Q: A glutamine sits on a helix of the target, with methionines and an isoleucine close by in the chain. The target is an ArnR1-like winged helix-turn-helix domain-containing protein from Nitrososphaerota, possibly just one domain of it, and the design is a 92-residue minibinder.

Target: MSEESIGDKFLRKLYEKTVKNGIESIDRDEIGNEIGMINMQMDNLIDELTSDGYIKKKGRTKIYLTDNGRKRAEF

Starting design: GKYKVKKIDENDYKEIMKQIKDKKLIDLSKVKYKFANKVETDKGTFYVGILMWKKPGGLMDSKQFVYKKDKNGKLKLIATYDGSVPIKYLQQ

Modelled complex:
């Protein structure tokens, strides 16, 4: 059984879309659409990842990885 | 495929949560978020219950319970998913 949480899946996708592409931030919907996450699920997940210090919000809909988030996603 | 996420009827939500509890499909004491959505697709209407919790020492995780109404209008569990649920899987 996989031990990877949806939080880790989300961070990995965000890393792929930002750090690996040389982009600072991305619209959260781009990640949600790609992994098929329903909006309310994504809202709750983003709130938790932000509270845990792994991502930050930029503007109304964009998000980016903190240093801790980047380190977590590399795993 | 195209889909729309709609507000679920309160009675359908209560029935989904009752089934999850009564059938002990997951330990509800650990759950931080619980909600459900009505998802309309080209292949029909699905009712998705979503439970989310913090893993010990880890990040948020989730489990989804996908229901469809039978001929008598009763909600029947047709699939469960750990983590995210790709919408395309609901259209199969």
């Amino acid at each position: 059984m996989s031990e990877e949480s949806i939080g880790d899946k989300f961070l990995r996708k965000l890393y792929e879309k930002t750090v690996k592409n040389g982009i600072e931030s991305i619209d959260r919907d781009e990640i949600g659409n790609e992994i098929g996450m329903i909006n309310m699920q994504m809202d709750n997940l983003i709130d938790e990842l932000t509270s845990d210090g792994y991502i930050k919000k930029k503007g109304r809909t964009k998000i980016y990885l903190t240093d801790n988030g980047r380190k977590r996603a590399e795993f | 495929g195209k889909y729309k996420v709609k507000k679920i009827d309160e009675n359908d939500y209560k029935e989904i949560m009752k089934q999850i509890k009564d059938k002990k499909l997951i330990d509800l004491s650990k759950v931080k978020y619980k909600f459900a959505n009505k998802v309309e697709t080209d292949k029909g209407t699905f009712y998705v219950g979503i439970l989310m919790w913090k893993k010990p020492g880890g990040l948020m995780d989730s489990k989804q319970f996908v229901y469809k109404k039978d001929k008598n209008g009763k909600l029947k569990l047709i699939a469960t998913y750990d983590g995210s649920v790709p919408i395309k899987y609901l259209q199969q």

How does the binder meet that glutamine?

A: It is target Q41. Binder F35, I50 and M52 pack against it, and binder S62 hydrogen-bonds to it, all from strands. Every structure and outcome here comes from a model, with no experimental test. Each round edits the best binder so far, the incumbent, and is compared with it.

Q: What happens in round 1, with K32S/I50L?

A: It is predicted to bind far worse. Binder K32 forms a salt bridge with target E48, while I50 lies against target I38 and Q41. Serine cannot supply the charge and leucine branches differently, but the variant has no reliable pose and either edit could be responsible.

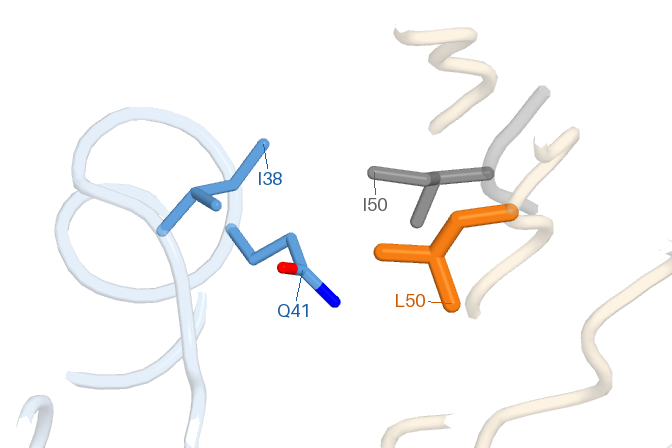
I50L beside target I38 and Q41, with the old side chain gray, the new one orange and target residues blue. Here and below, any dashes link polar atoms that lie close in one sampled model; the description keeps to bonds found in a majority of the models.

Q: Round 2 tries K55R. How does it fare?

A: The predicted effect is positive, and R55 joins the incumbent. This strand position still packs against target S5, but its hydrogen bond moves from the backbone of target E3 to that of S2. Arginine's reach and extra donors may suit the target's flexible-looking N-terminus.

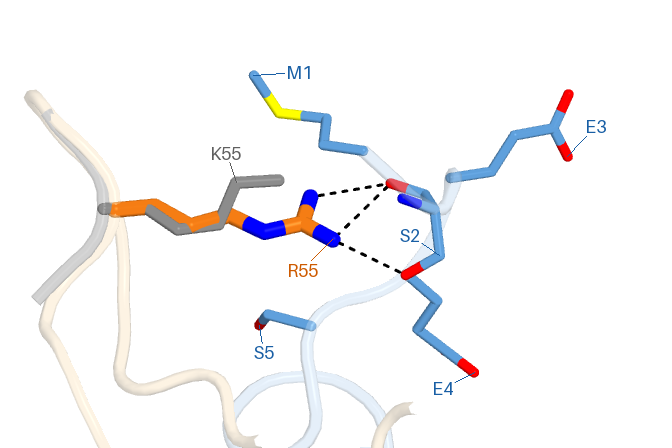
K55R with target M1 through S5.

Q: And F35T/R55M in round 3?

A: This pair scores far below the incumbent. Binder F35 covers target M40 and Q41, whereas threonine reaches only M40. Methionine at 55 loses the bond to target S2 and only grazes S5. Both losses could contribute.

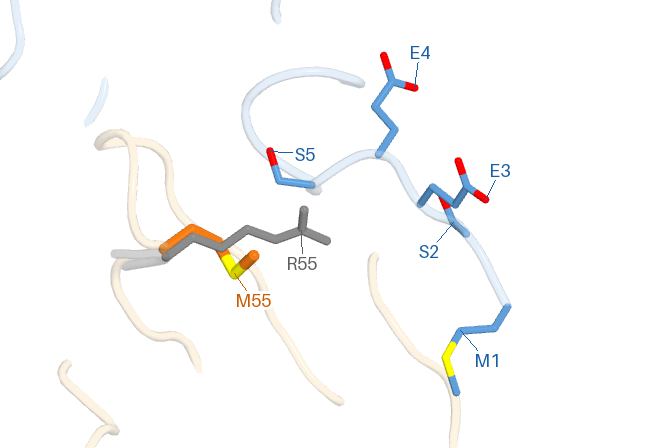
R55M with target M1 through S5.

Q: What does S84N/I87L do in round 4?

A: Predicted binding is about the same, so the incumbent stays. In this binder loop, asparagine keeps serine's hydrogen bond to the backbone of target I35 and packs against M37. Position 87 trades contact with target G36 for I38.

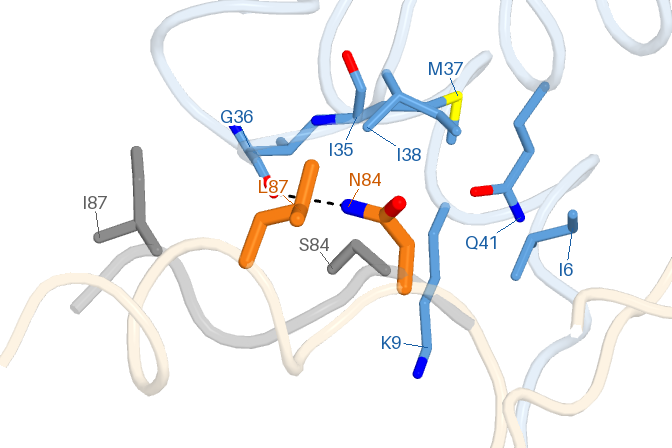
S84N/I87L near target I35, G36, M37 and I38.

Q: What about M60L in round 5?

A: It scores level with the incumbent and is not kept. Leucine, like methionine, packs against target L45 and E48 and pairs its backbone with G7, though the bond to I6 goes. Binder L59 gains target L11 while binder M52 loses L45. Either hydrophobic side chain seems to serve.

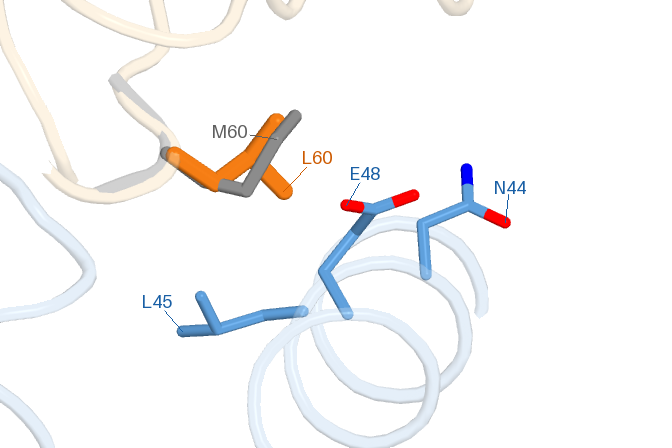
M60L with target N44, L45 and E48.

Q: Round 6 brings G83V. What is the result?

A: It is expected to reduce affinity. The loop glycine lightly brushes target I6 and Q41, and valine makes no lasting contact. Binder I87 gains target I38, but S84 loses its bond to target I35, suggesting that a side chain here disturbs the loop.

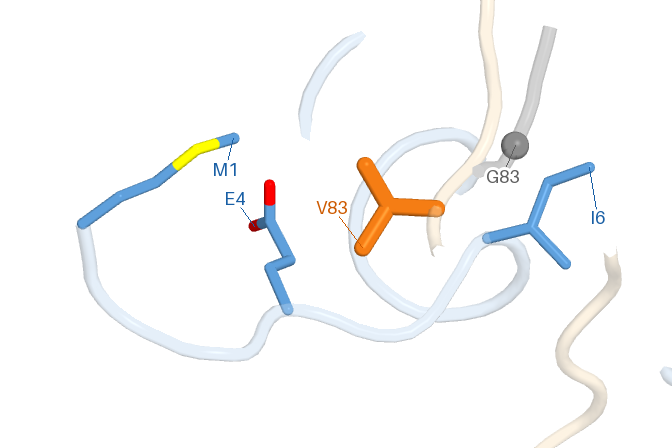
G83V near target M1, E4 and I6.

Q: How does round 7, R55L/L59Y, compare?

A: The predicted effect is strongly negative, with no dependable pose. Leucine cannot make R55's side-chain bond to target S2. Binder L59 nestles among target G7, D8, Y54 and R72, where tyrosine may be too large. The two effects cannot be separated.

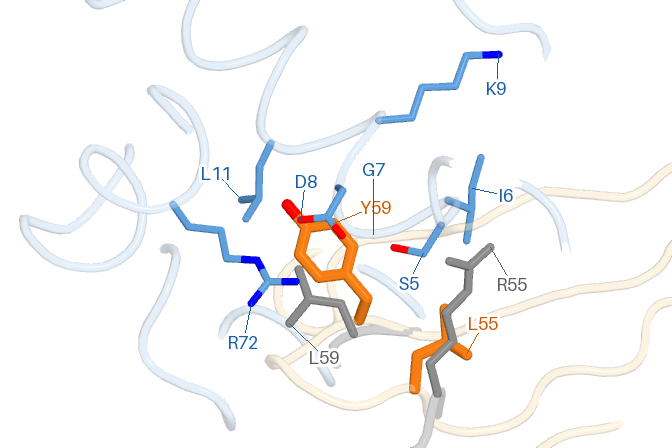
R55L/L59Y overlaid on the incumbent's pose, with target S5 through K9, L11 and R72.

Q: Round 8 is S84V. What follows?

A: Little change in affinity is expected, and serine stays. Valine gives up the bond to target I35 but packs against I6, K9, I35 and M37. Binder I87 gains target I38, and R55 loses its bond to target S2. Added packing may offset the missing hydrogen bonds.

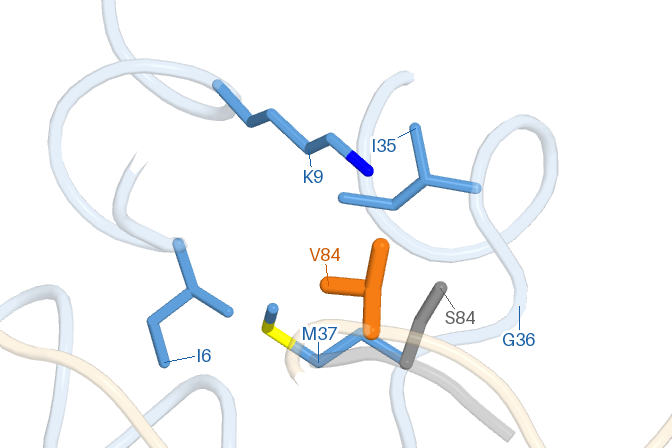
S84V among target I6, K9, I35, G36 and M37.

Q: And K32P in round 9?

A: It is predicted to weaken binding sharply, and its placement on the target is uncertain. Proline removes the salt bridge to target E48 and also lacks the backbone NH a strand normally uses, so the cause could be charge, fold or both.

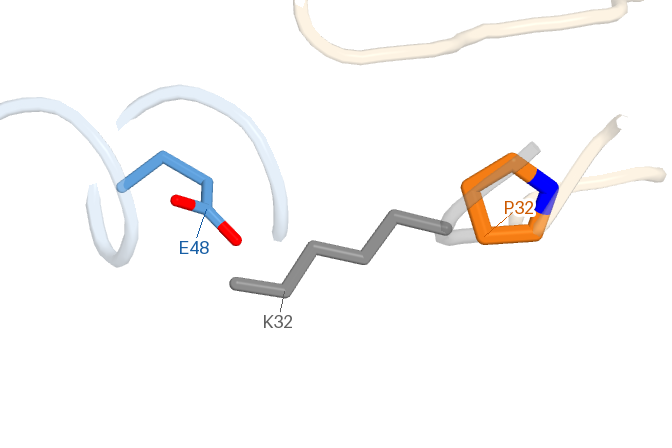
K32P beside target E48.

Q: What does M52Y give in round 10?

A: A design that scores far below the incumbent. Binder M52 fits against the target helix at Q41, N44 and L45. With tyrosine no convincing pose emerges, perhaps because a rigid ring cannot follow the surface as methionine does.

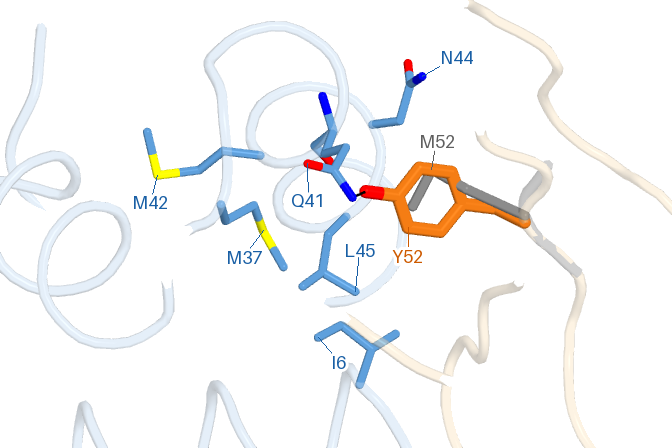
M52Y near target Q41, N44 and L45.

Q: Round 11 combines Q64D/S84N. How does that go?

A: It is expected to enhance affinity, and both edits carry forward. Strand residue D64 hydrogen-bonds to target Q41, as the glutamine does. N84 bonds to the backbones of target I35 and now G36, and packs against M37. Binder D82 gains a bond to target S2, while I87 pairs with the target G36 backbone and touches I38. The loop appears better seated, though neither edit can take the credit alone.

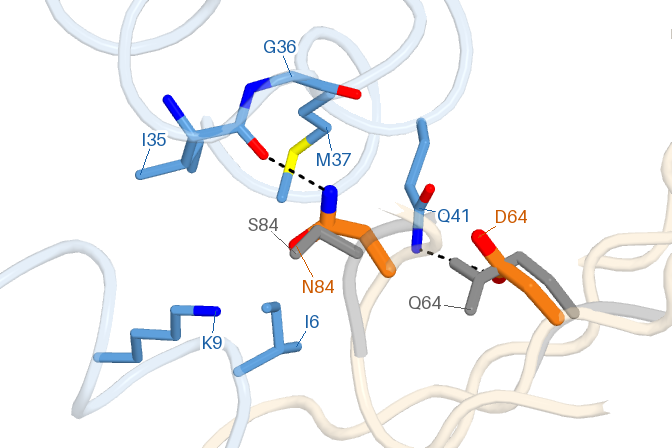
Q64D/S84N with target I35, G36, M37 and Q41.

Q: What about S62F in round 12?

A: The predicted effect is negative, and large. Phenylalanine packs against target I6 and Q41 but forfeits serine's hydrogen bond to Q41. Although binder L59 gains target L49, binder D61, D82 and G83 lose their bonds to target I6, S2 and Q41, respectively. The ring probably pushes the surfaces apart.

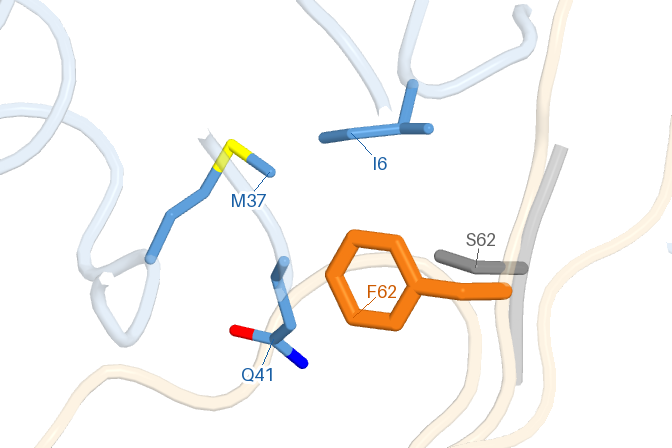
S62F among target I6, M37 and Q41.

Q: Round 13 makes the edit K88E. With what effect?

A: The variant is predicted to bind worse. The loop lysine only skims target E34, and glutamate holds no stable contact. Binder G83 and I87 lose their backbone bonds to target Q41 and G36. Repulsion from E34 could be shifting the loop.

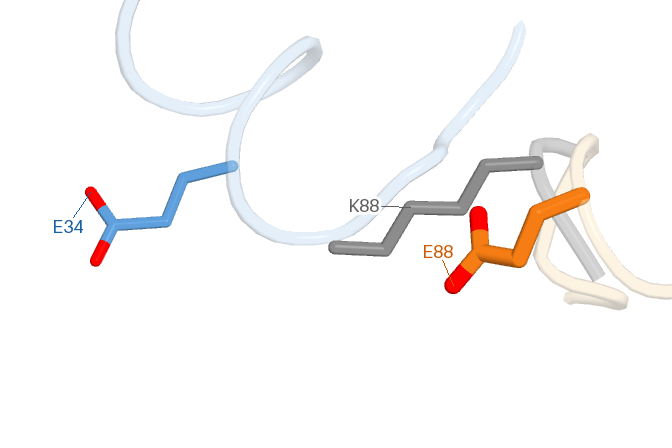
K88E near target E34.

Q: How does I87L do in round 14?

A: It scores above the incumbent and replaces it. Leucine keeps the backbone bond to target G36 and the packing against I38, and adds packing against G36, although binder M60 loses its bond to target I6. Round 4 has this edit alongside S84N with no predicted gain, so the benefit may depend on context, such as D64.

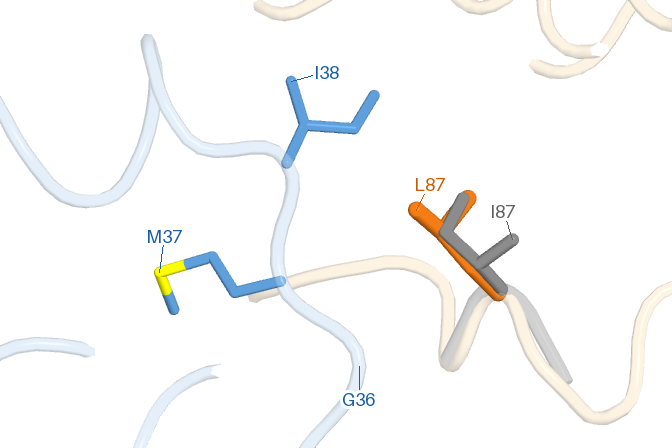
I87L against target G36, M37 and I38.

Q: And G83W/L87T in round 15?

A: Together they are expected to reduce affinity greatly. Tryptophan lies across target E4, S5, I6 and K9, but the backbone bond to Q41 disappears. Threonine touches only target G36, losing I38 and the backbone pairing. Binder N84 also loses its bond to target I35, echoing round 6, though either edit might unsettle the loop.

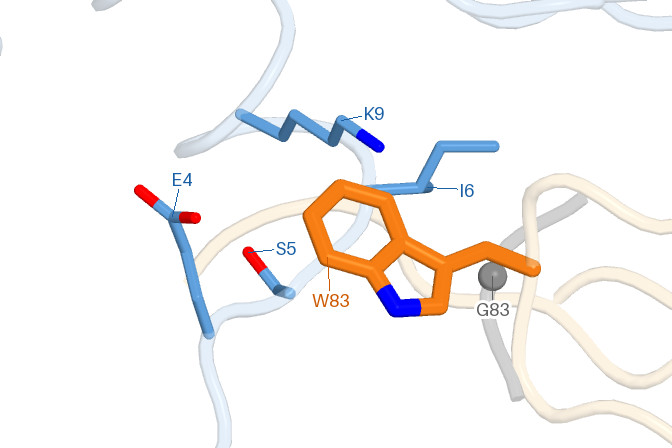
G83W with target E4, S5, I6 and K9.

Q: What does P86D do in round 16?

A: It is predicted to strengthen binding and enters the incumbent. Proline makes only faint contact with target I35 and G36, while aspartate packs against I35. Binder N84 gains packing with target I6 and a hydrogen bond to K9, and M60 regains its bond to target I6. Removing proline's constraint may let the loop settle closer.

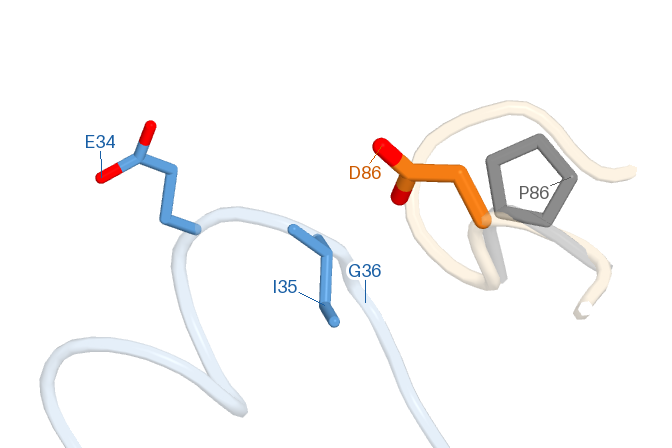
P86D beside target E34, I35 and G36.

Q: Round 17 tries K54A. What comes of it?

A: The predicted effect is negative. Alanine loses this strand's salt bridge to target D52, and binder D61 loses its bond to target I6. Binder G57 gains a bond to target R72 and L59 reaches target L11 and L49, apparently without making up the difference.

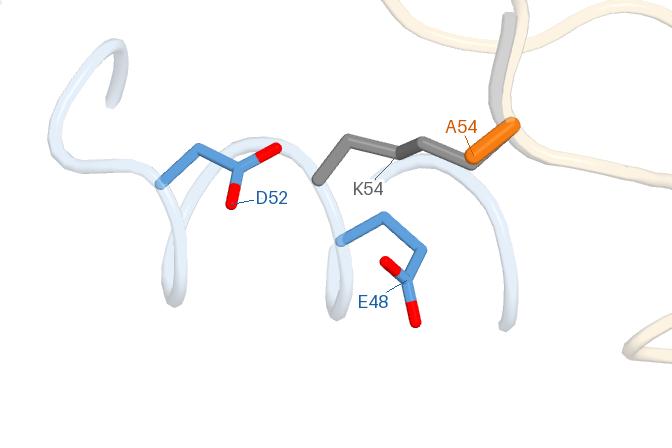
K54A near target E48 and D52.

Q: And L59I/L87F in round 18?

A: This variant scores below the incumbent. Isoleucine swaps target Y54 for L49, and phenylalanine keeps target I38 but loses G36. Binder K54 gains a salt bridge to target E48, while M60, N84 and D86 lose their links to target I6, K9 and I35, respectively. Neither edit is isolated.

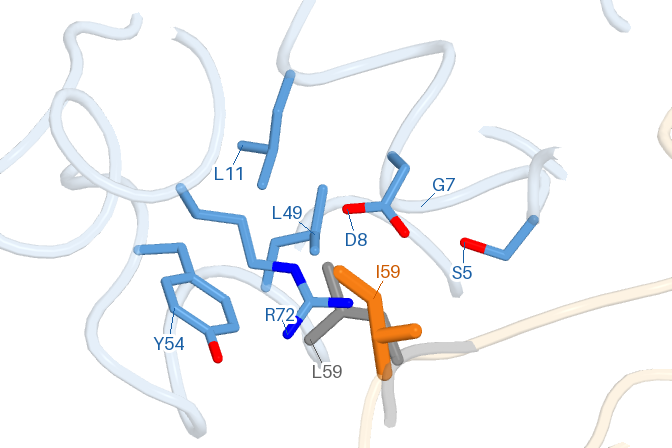
L59I among target G7, D8, L49, Y54 and R72.

Q: Which design is best overall?

A: The one carrying K55R/Q64D/S84N/P86D/I87L. It is predicted to bind far better than the start, with a confidently modelled interface.

Final design: GKYKVKKIDENDYKEIMKQIKDKKLIDLSKVKYKFANKVETDKGTFYVGILMWKRPGGLMDSKDFVYKKDKNGKLKLIATYDGNVDLKYLQQ

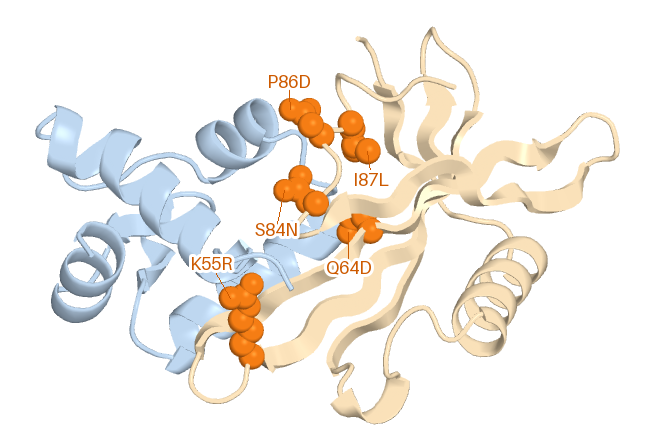
The final complex, with the target pale blue, the binder pale orange and side chains that differ from the start as orange spheres.

Q: So what does this target want from a binder?

A: The predictions favor hydrophobic strand residues around target Q41, paired with small polar partners for it. Binder F35, V48, I50 and M52 cover target I38, M40, Q41 and L45, while S62, D64 and the G83 backbone hydrogen-bond to Q41. Binder L59 and a methionine or leucine at 60 fit the target helices, with the backbone at 60 pairing near target G7.

They also favor lysines at binder 32 and 54 facing target E48 and D52, and arginine at 55 for the backbone of the target's N-terminus. In the binder loop, the preferred combination is G83, N84, D86, L87 and K88, which engages target N33 through I38 with backbone hydrogen bonds and close packing. Position 84 also tolerates serine or valine.

The predictions disfavor aromatic rings at binder 52 and 62, proline at 32, a side chain at 83, alanine at 54 and glutamate at 88. Replacements at 35, 50 and 59 lose only in combination with other edits, so the case for keeping those residues is less certain.